The target is an XRE family transcriptional regulator from Burkholderiales, or possibly one domain of it.

Target sequence: MRTLVKDFGLYVRQLREAHAWSQEQLAEFAGLSRSYVSEVERGTVIASLITLDKLACAFGLTAAALLAPRRPQAARDAAPQTAPGSRDEEVTPEACRL

Starting binder: SEEELEENKEILKILLKDAEEYIKENPEAEKEFDEKEAEKLLDAFFASGDYSARALLLSILENGSSTSSQVVYFSYMAKKVLKKMQ

Computed backbone of the complex, before any changes:
Amino acid sequence: MRTLVKDFGLYVRQLREAHAWSQEQLAEFAGLSRSYVSEVERGTVIASLITLDKLACAFGLTAAALLAPRRPQAARDAAPQTAPGSRDEEVTPEACRL
Amino acid sequence: SEEELEENKEILKILLKDAEEYIKENPEAEKEFDEKEAEKLLDAFFASGDYSARALLLSILENGSSTSSQVVYFSYMAKKVLKKMQ
């Protein structure tokens, strides 16, 4: 529990920081509460499959890639999205559409 | 260790409760569930020797099903894993 949950939380934080997002911005993009994002990043809650999918969509990753071992190339190749600069073209839904 | 095993069981129980709540609110998720496919995934999971919640989730996430149906696969499989671990 501790290692798995803590490693996942650290990775989520690293991805969010690579996009220059606040926790509030990630929460908005993933459809989660800010407090829940904080708990996931600290490893104090266990992310469900639905939460995993929501976070993956926000980052432009598959859920498997988000759960996979550290240092996936996709984390750096994912198009950084700045929430304050989001366009009316719903860039975020493109990550979730199909 | 015995502590690690108990933690893994607790993780599975928490995730199972979440999955069951989702299924109650989203009954259409069961439409794509294939029990024979779930049993194949379980056989592979048990043969792997890694009974962690992470390994179970990864086995399910890699089958081409929708996220909704994957929750149903998880609910079915986690119940079997927890029963076997008792």

Nothing here has been measured: every structure and every effect on binding is a prediction.

Is the starting binder, our first baseline, improved by L57M and L58A? It appears not; predicted binding worsens. Both leucines sit in the binder's helix 4 and rest against target L67, with L57 also reaching target L49. Methionine is more flexible than leucine and alanine much shorter, so the pair may loosen a hydrophobic fit. The candidate has no reliable bound structure in which to check.

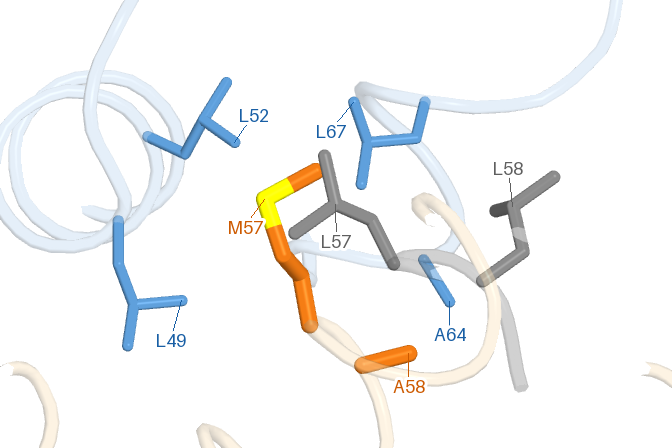
L57M and L58A near target L49, A64 and L67, with old side chains in gray, new ones in orange and target residues in blue. Each close-up shows one of several predicted models, with close polar atoms joined by dashes; some don't hold up in repeat predictions, and the text doesn't count them.

Is binding tighter or looser after I11E and D18L? Looser, by prediction. In the binder's helix 1, I11 lies against target I46, while D18 only grazes target S48. The candidate cannot be placed on the target with confidence. Putting a charged glutamate against an isoleucine is a plausible cost, though the two changes aren't tested separately.

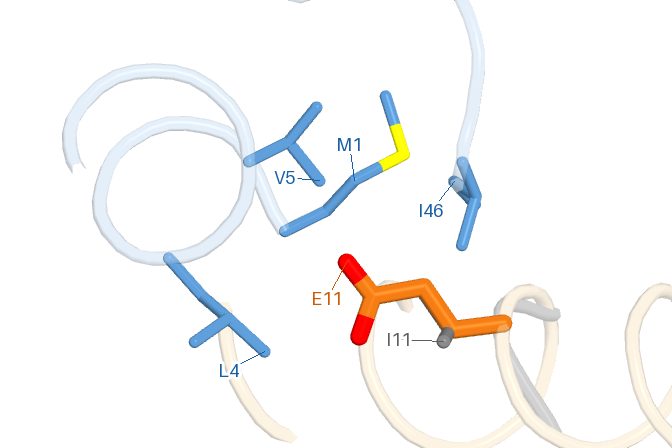
I11E laid onto the earlier design's pose, near target L4, V5 and I46.

Do R54Q and L58A affect how the binder holds the target? They seem to: predicted binding weakens. The binder's R54 leans on target L67 and hydrogen-bonds to its backbone, and L58, one helical turn along, touches the same residue. Both replacements are shorter and may leave that leucine poorly covered, although the new binding geometry is uncertain.

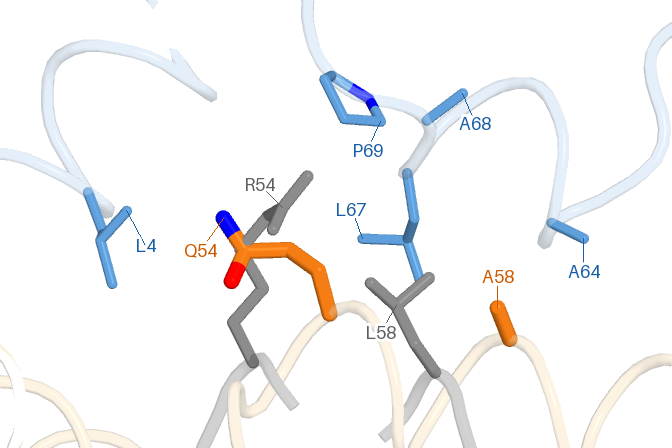
R54Q and L58A beside target A64, L67 and A68.

Is binding better after R54K and V71I, or not? Better, the prediction says. K54 gives up arginine's backbone hydrogen bond but still lies against target L67, and adds target A68. In helix 5, I71 meets target L49 and I50 as valine did, with an extra carbon that may fill the space more snugly. The binder's L61 loses touch with target L49. Either change could be responsible for the gain, and both enter the baseline.

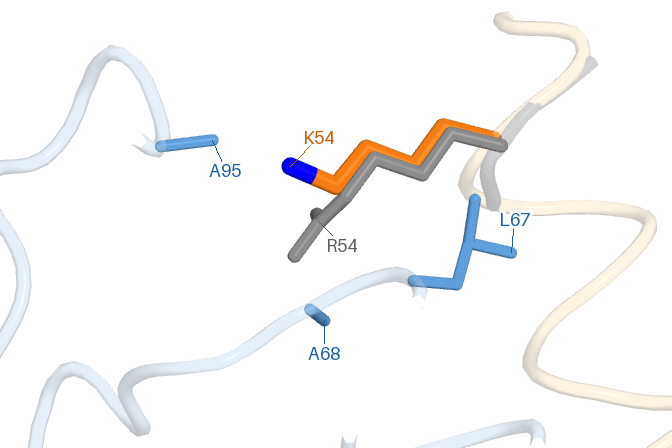
R54K near target L67 and A68, with the old binder laid onto the new pose.

Would swapping the baseline for a candidate with Y22K, L58M and E62R improve our hit? No, a large predicted setback. In the baseline, Y22 covers target I50, L58 sits against target A64, L67 and A68, and E62 just brushes target A64. No dependable binding arrangement emerges for the candidate. Trading an aromatic ring for lysine probably suits the nonpolar I50 poorly, but the reshaped side chain at 58 and the reversed charge at 62 could also matter.

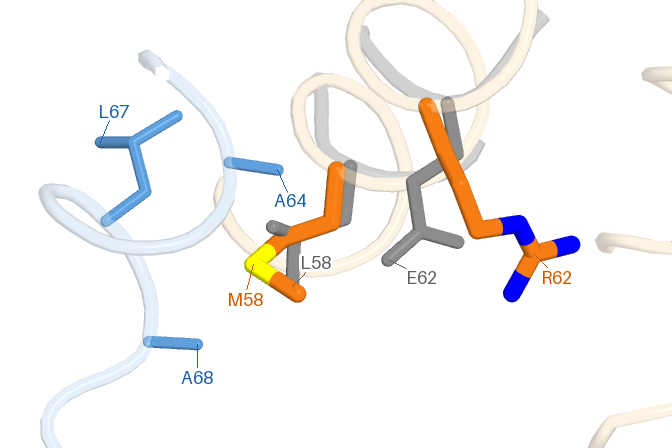
L58M and E62R next to target A64, L67 and A68.

Do E3L, L57E and E62G undermine what the baseline does well? Yes, in the prediction they do. E57 still reaches target L49 but loses target L67, and positions 3 and 62 give up their faint contacts. The binder's E7 comes away from target L4, while its L15 and L61 pick up target S48 and L49, respectively. A carboxylate among leucines is a likely liability, and glycine may also destabilize helix 4.

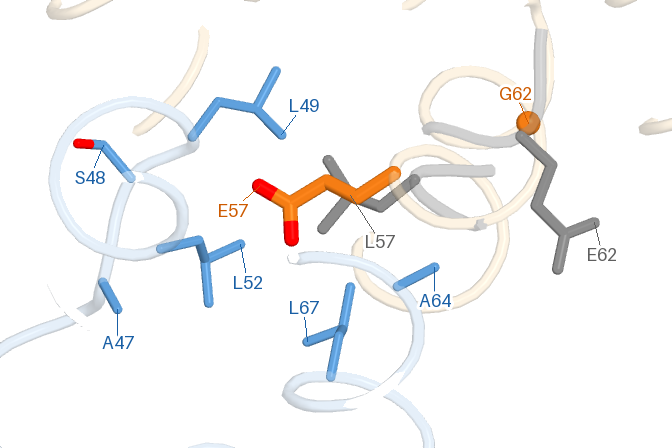
L57E and E62G near target L49, A64 and L67.

Is the binder improved by K54N and L57P? It appears not; predicted binding is far worse. The baseline's K54 lies along target L67 and A68, and its L57 bridges target L49 and L67. Asparagine has less reach than lysine, and proline lacks the backbone NH that a helix uses for hydrogen bonding. Helix 4 may be distorted, though the modelled complex is too uncertain to show it.

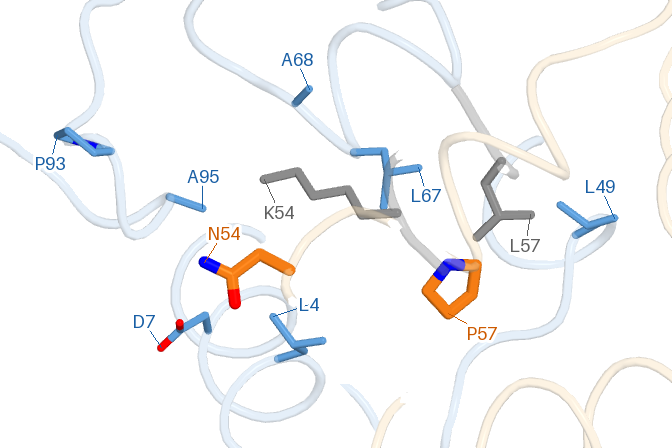
K54N and L57P laid onto the earlier design's pose, near target L49, L67 and A68.

Tighter or looser after D18F and T67Y? Much looser, as computed. The binder's T67, in helix 5, nestles against target D53 and hydrogen-bonds to it, while D18 is at the fringe by target S48. The candidate finds no convincing placement. Tyrosine keeps a hydroxyl but carries it at the end of a large ring, probably too far out to stand in for threonine. Phenylalanine at 18 may add crowding of its own.

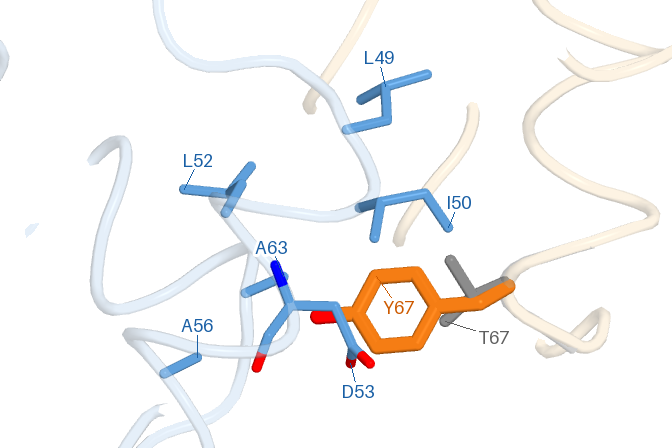
T67Y laid onto the earlier design's pose, near target L49, I50 and D53.

Do N8D, E10K and L12I make a difference? They seem to: predicted binding improves. All three are in helix 1, and none of the new side chains holds a lasting contact with the target; N8 had only skimmed target L4. Elsewhere, K54 gains target L4 and L61 gains target L52, while E7 loses its hydrogen bonds to the backbone of target T3 and L4, along with its packing on L4. The effect may be indirect, through a small shift in how the binder sits. All three changes are kept.

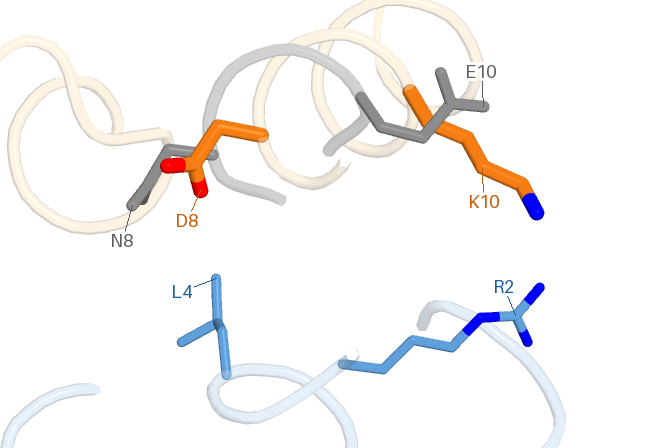
E10K and N8D near target R2 and L4.

Is binding better after Q70K and Y73H, or not? Better, yes, by prediction. Q70 had no persistent partner on the target, but K70 forms a salt bridge with target D53. The binder's nearby T67 also settles against target I50, while position 73 stays out of contact. Pairing a positive charge with the aspartate is the natural explanation, though H73 could contribute indirectly. Both changes join the baseline.

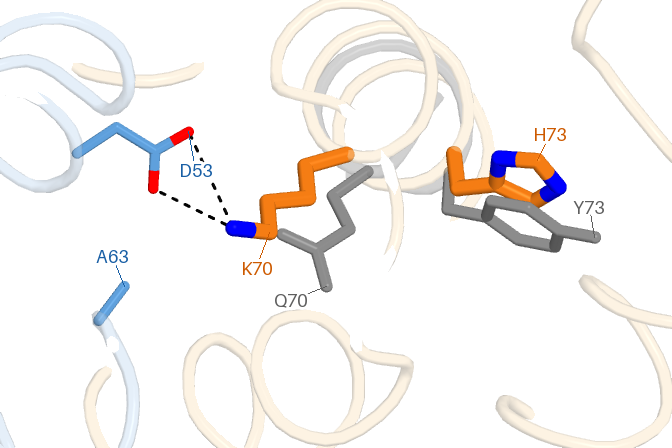
Q70K and Y73H with target D53 and A63.

Would a candidate with I14T and E30L improve our hit? Yes, a predicted improvement. Threonine is branched like isoleucine, though smaller and more polar, and it keeps position 14 against target I46. The neighbouring L15 gains a contact with target S48. Position 30, in helix 2, makes no regular contact before or after. These small differences don't clearly explain the gain, but the candidate becomes the baseline.

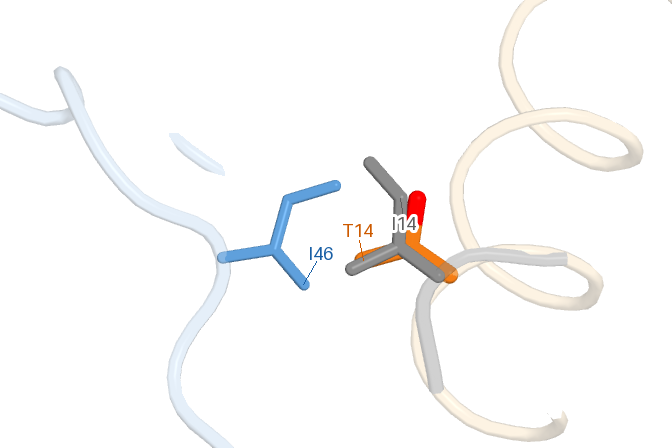
I14T beside target I46.

Do A53M, L58I and F74S undermine the baseline? Yes, predicted binding falls sharply. M53 makes fuller contact with target L4 than alanine did, but I58 keeps only target L67 and lets go of target A64. Serine at 74 hardly reaches target L49, which phenylalanine had covered. In helix 1, I11 and L15 both lose target I46, and L15 loses target S48 too. Hydrophobic contact thins in several places, which probably outweighs what the methionine adds.

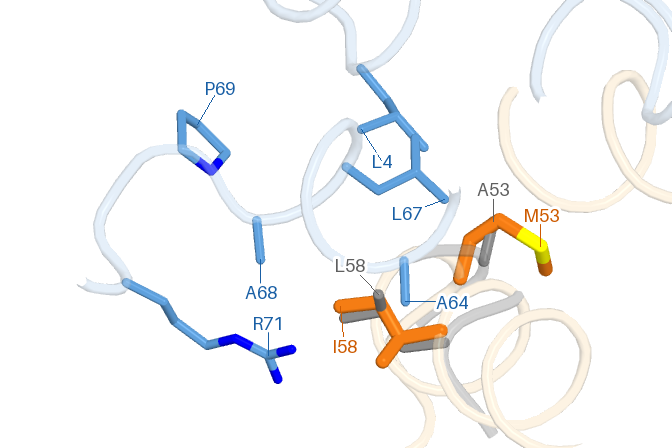
L58I and A53M near target L4, A64 and L67.

Is the binder improved by K54V and T67K? It appears not; predicted binding is much weaker. K54 now spans target L4 and A68, a reach that valine probably cannot match. T67 fits against target I50 and D53 and hydrogen-bonds to the latter. Lysine might seem a good partner for that aspartate, but it may be too long for this spot, and K70 already supplies a charge. Without a trustworthy model of the complex, these remain guesses.

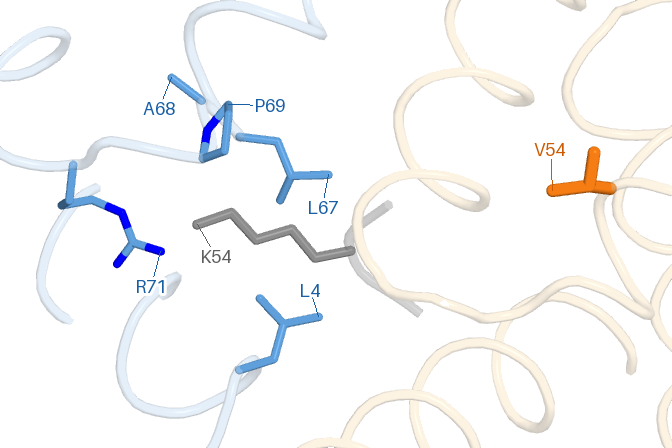
K54V laid onto the earlier design's pose, near target L4, L67 and A68.

Tighter or looser after T14L, L61F and K70H? Far looser, in the prediction. L14 stays on target I46, and F61 keeps target L52, A63, A64 and L67 while adding target L49. The binder's L15 and L57 also gain target L49, though I11 loses target V5. Histidine at 70, usually uncharged, offers target D53 a hydrogen bond in place of the salt bridge. That trade or an awkward fit for the ring at 61 could explain why the added contacts don't pay off.

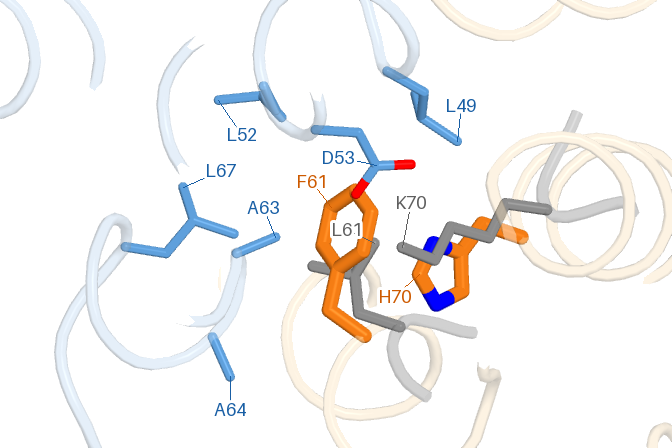
L61F and K70H among target L49, L52, D53 and L67.

Do L57V and L58F affect binding? They seem to: it is predicted to weaken greatly. V57 still touches target L67, and F58 retains target A64 and L67 while extending to target A68. The binder's L61, however, loses target L52. The contacts alone hardly account for so large a drop. Perhaps the ring props helix 4 away from the target, or valine, which is less suited to helices, supports it poorly.

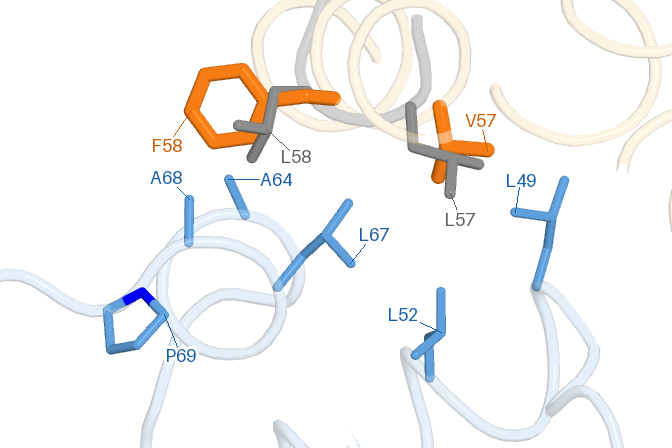
L58F and L57V near target L52, A64, L67 and A68.

Is binding better after I11F and L58F, or not? It's computed to be far worse. F11 meets target L4, V5 and I46, just as isoleucine did, and F58 again adds target A68. The only contact lost is between the binder's L15 and target S48, which explains little. Both candidates carrying F58 fare badly, suggesting that a ring fits poorly there, although each carries another change as well.

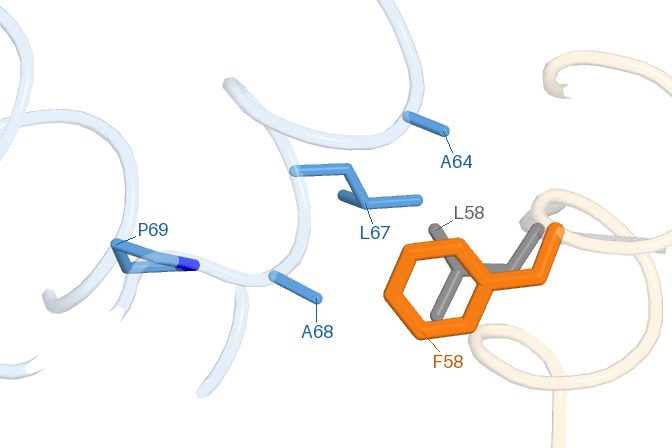
L58F against target A64, L67 and A68.

Would taking on L56F and G64F improve our hit? Yes, the prediction favors it. Position 56 is in helix 4 and position 64 is in the loop after it, and neither has a sustained contact with the target before or after. The interface therefore offers no explanation. The rings might firm up the binder's own packing, or replacing glycine might stiffen the loop. Both changes are carried forward.

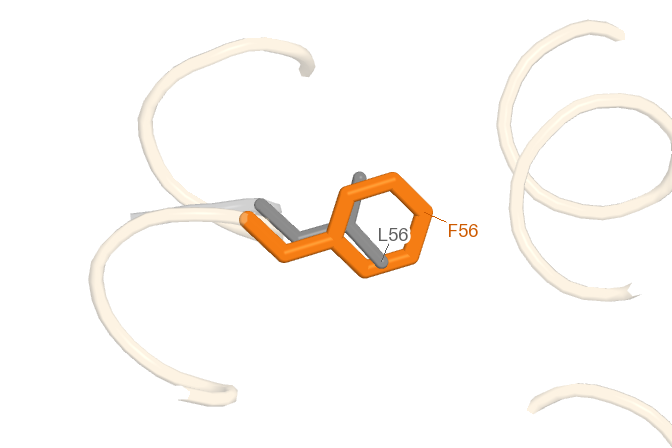
L56F, with no target residue close enough to be drawn.

Do L15P, Y22R and E62K undermine what the baseline does well? Yes, severely, according to the prediction. L15 normally rests on target I46 and S48, Y22 covers target I50, and E62 is only marginally in touch with target A64. The candidate has no well-defined position on the target. Proline could kink helix 1, and arginine removes the ring from I50. This again combines positive charges at 22 and 62, so their effects cannot be separated.

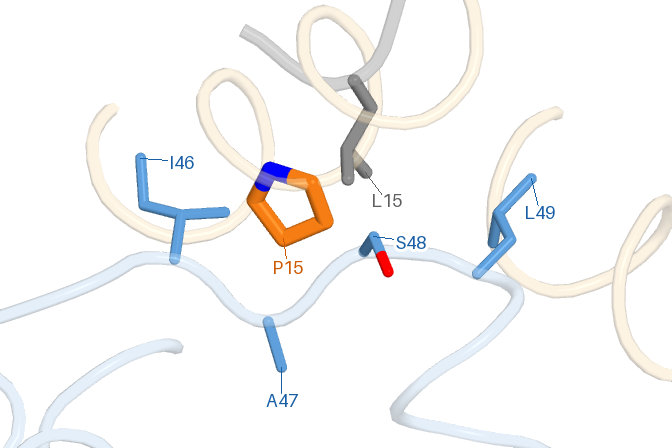
L15P laid onto the earlier design's pose, near target I46, A47 and S48.

Is the binder improved by L61D and I71E? It appears not; predicted binding worsens a great deal. D61 keeps target A63 and A64 and hydrogen-bonds to the backbone of A64, but it loses target L52 and L67 and brings its negative charge close to target D53. E71 keeps target L49 but loses target I50, while the binder's E3 gains target M1. Charge repulsion and the cost of placing carboxylates on a hydrophobic surface are the likely causes.

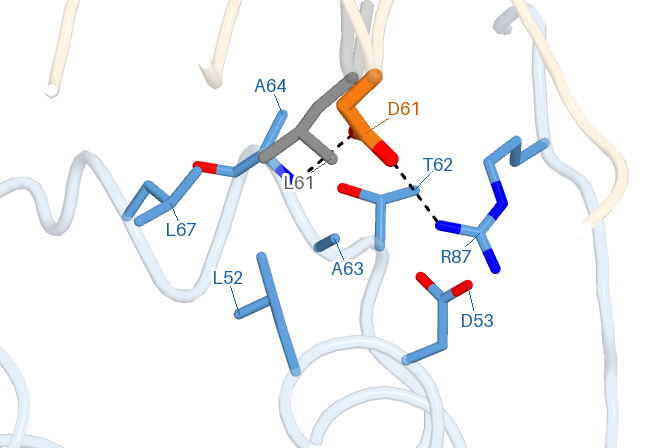
L61D near target L52, D53, A64 and L67.

The best design overall is the candidate that introduced L56F and G64F. It also carries N8D, E10K, L12I, I14T, E30L, R54K, Q70K, V71I and Y73H. Its interface is modelled with confidence, and it is predicted to bind far better than the starting binder.

Final sequence: SEEELEEDKKIIKTLLKDAEEYIKENPEALKEFDEKEAEKLLDAFFASGDYSAKAFLLSILENFSSTSSKIVHFSYMAKKVLKKMQ

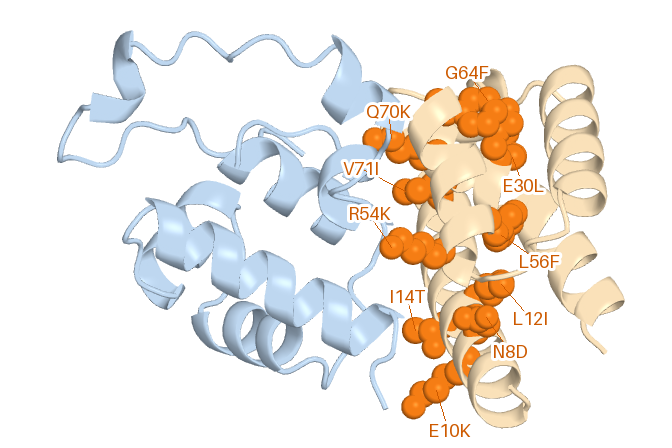
The whole final complex, with the target in pale blue, the binder in pale orange and side chains that differ from the start as orange spheres.

So what does this target want? The predictions favor a mostly hydrophobic face built from three binder helices, though changes always came in groups and the preference at any one position is an inference. In helix 1, aliphatic I11 covers target L4, V5 and I46, with T14 and L15 also on I46 and the ring of Y22 on target I50. In helix 4, leucines at 57, 58 and 61 gather around target L67, with L61 also reaching target L52, A63 and A64. A long side chain at 54, lysine here, spans target L4 and A68. In helix 5, I71 and F74 cover target L49, and I71 also meets target I50.

The main polar partner is target D53, for which the predictions favor a compact hydrogen-bonding threonine at binder position 67 and a positive lysine at 70. They disfavor candidates with acids at 11, 57, 61 or 71, prolines in the contacting helices, phenylalanine at 11, 58 or 61, long side chains at 67, or no ring at 22 or 74. Every replacement of L57 or L58 comes with weaker predicted binding, even when it adds a contact. The predictions favor keeping those leucines and exploring conservative swaps and positions outside the contact surface.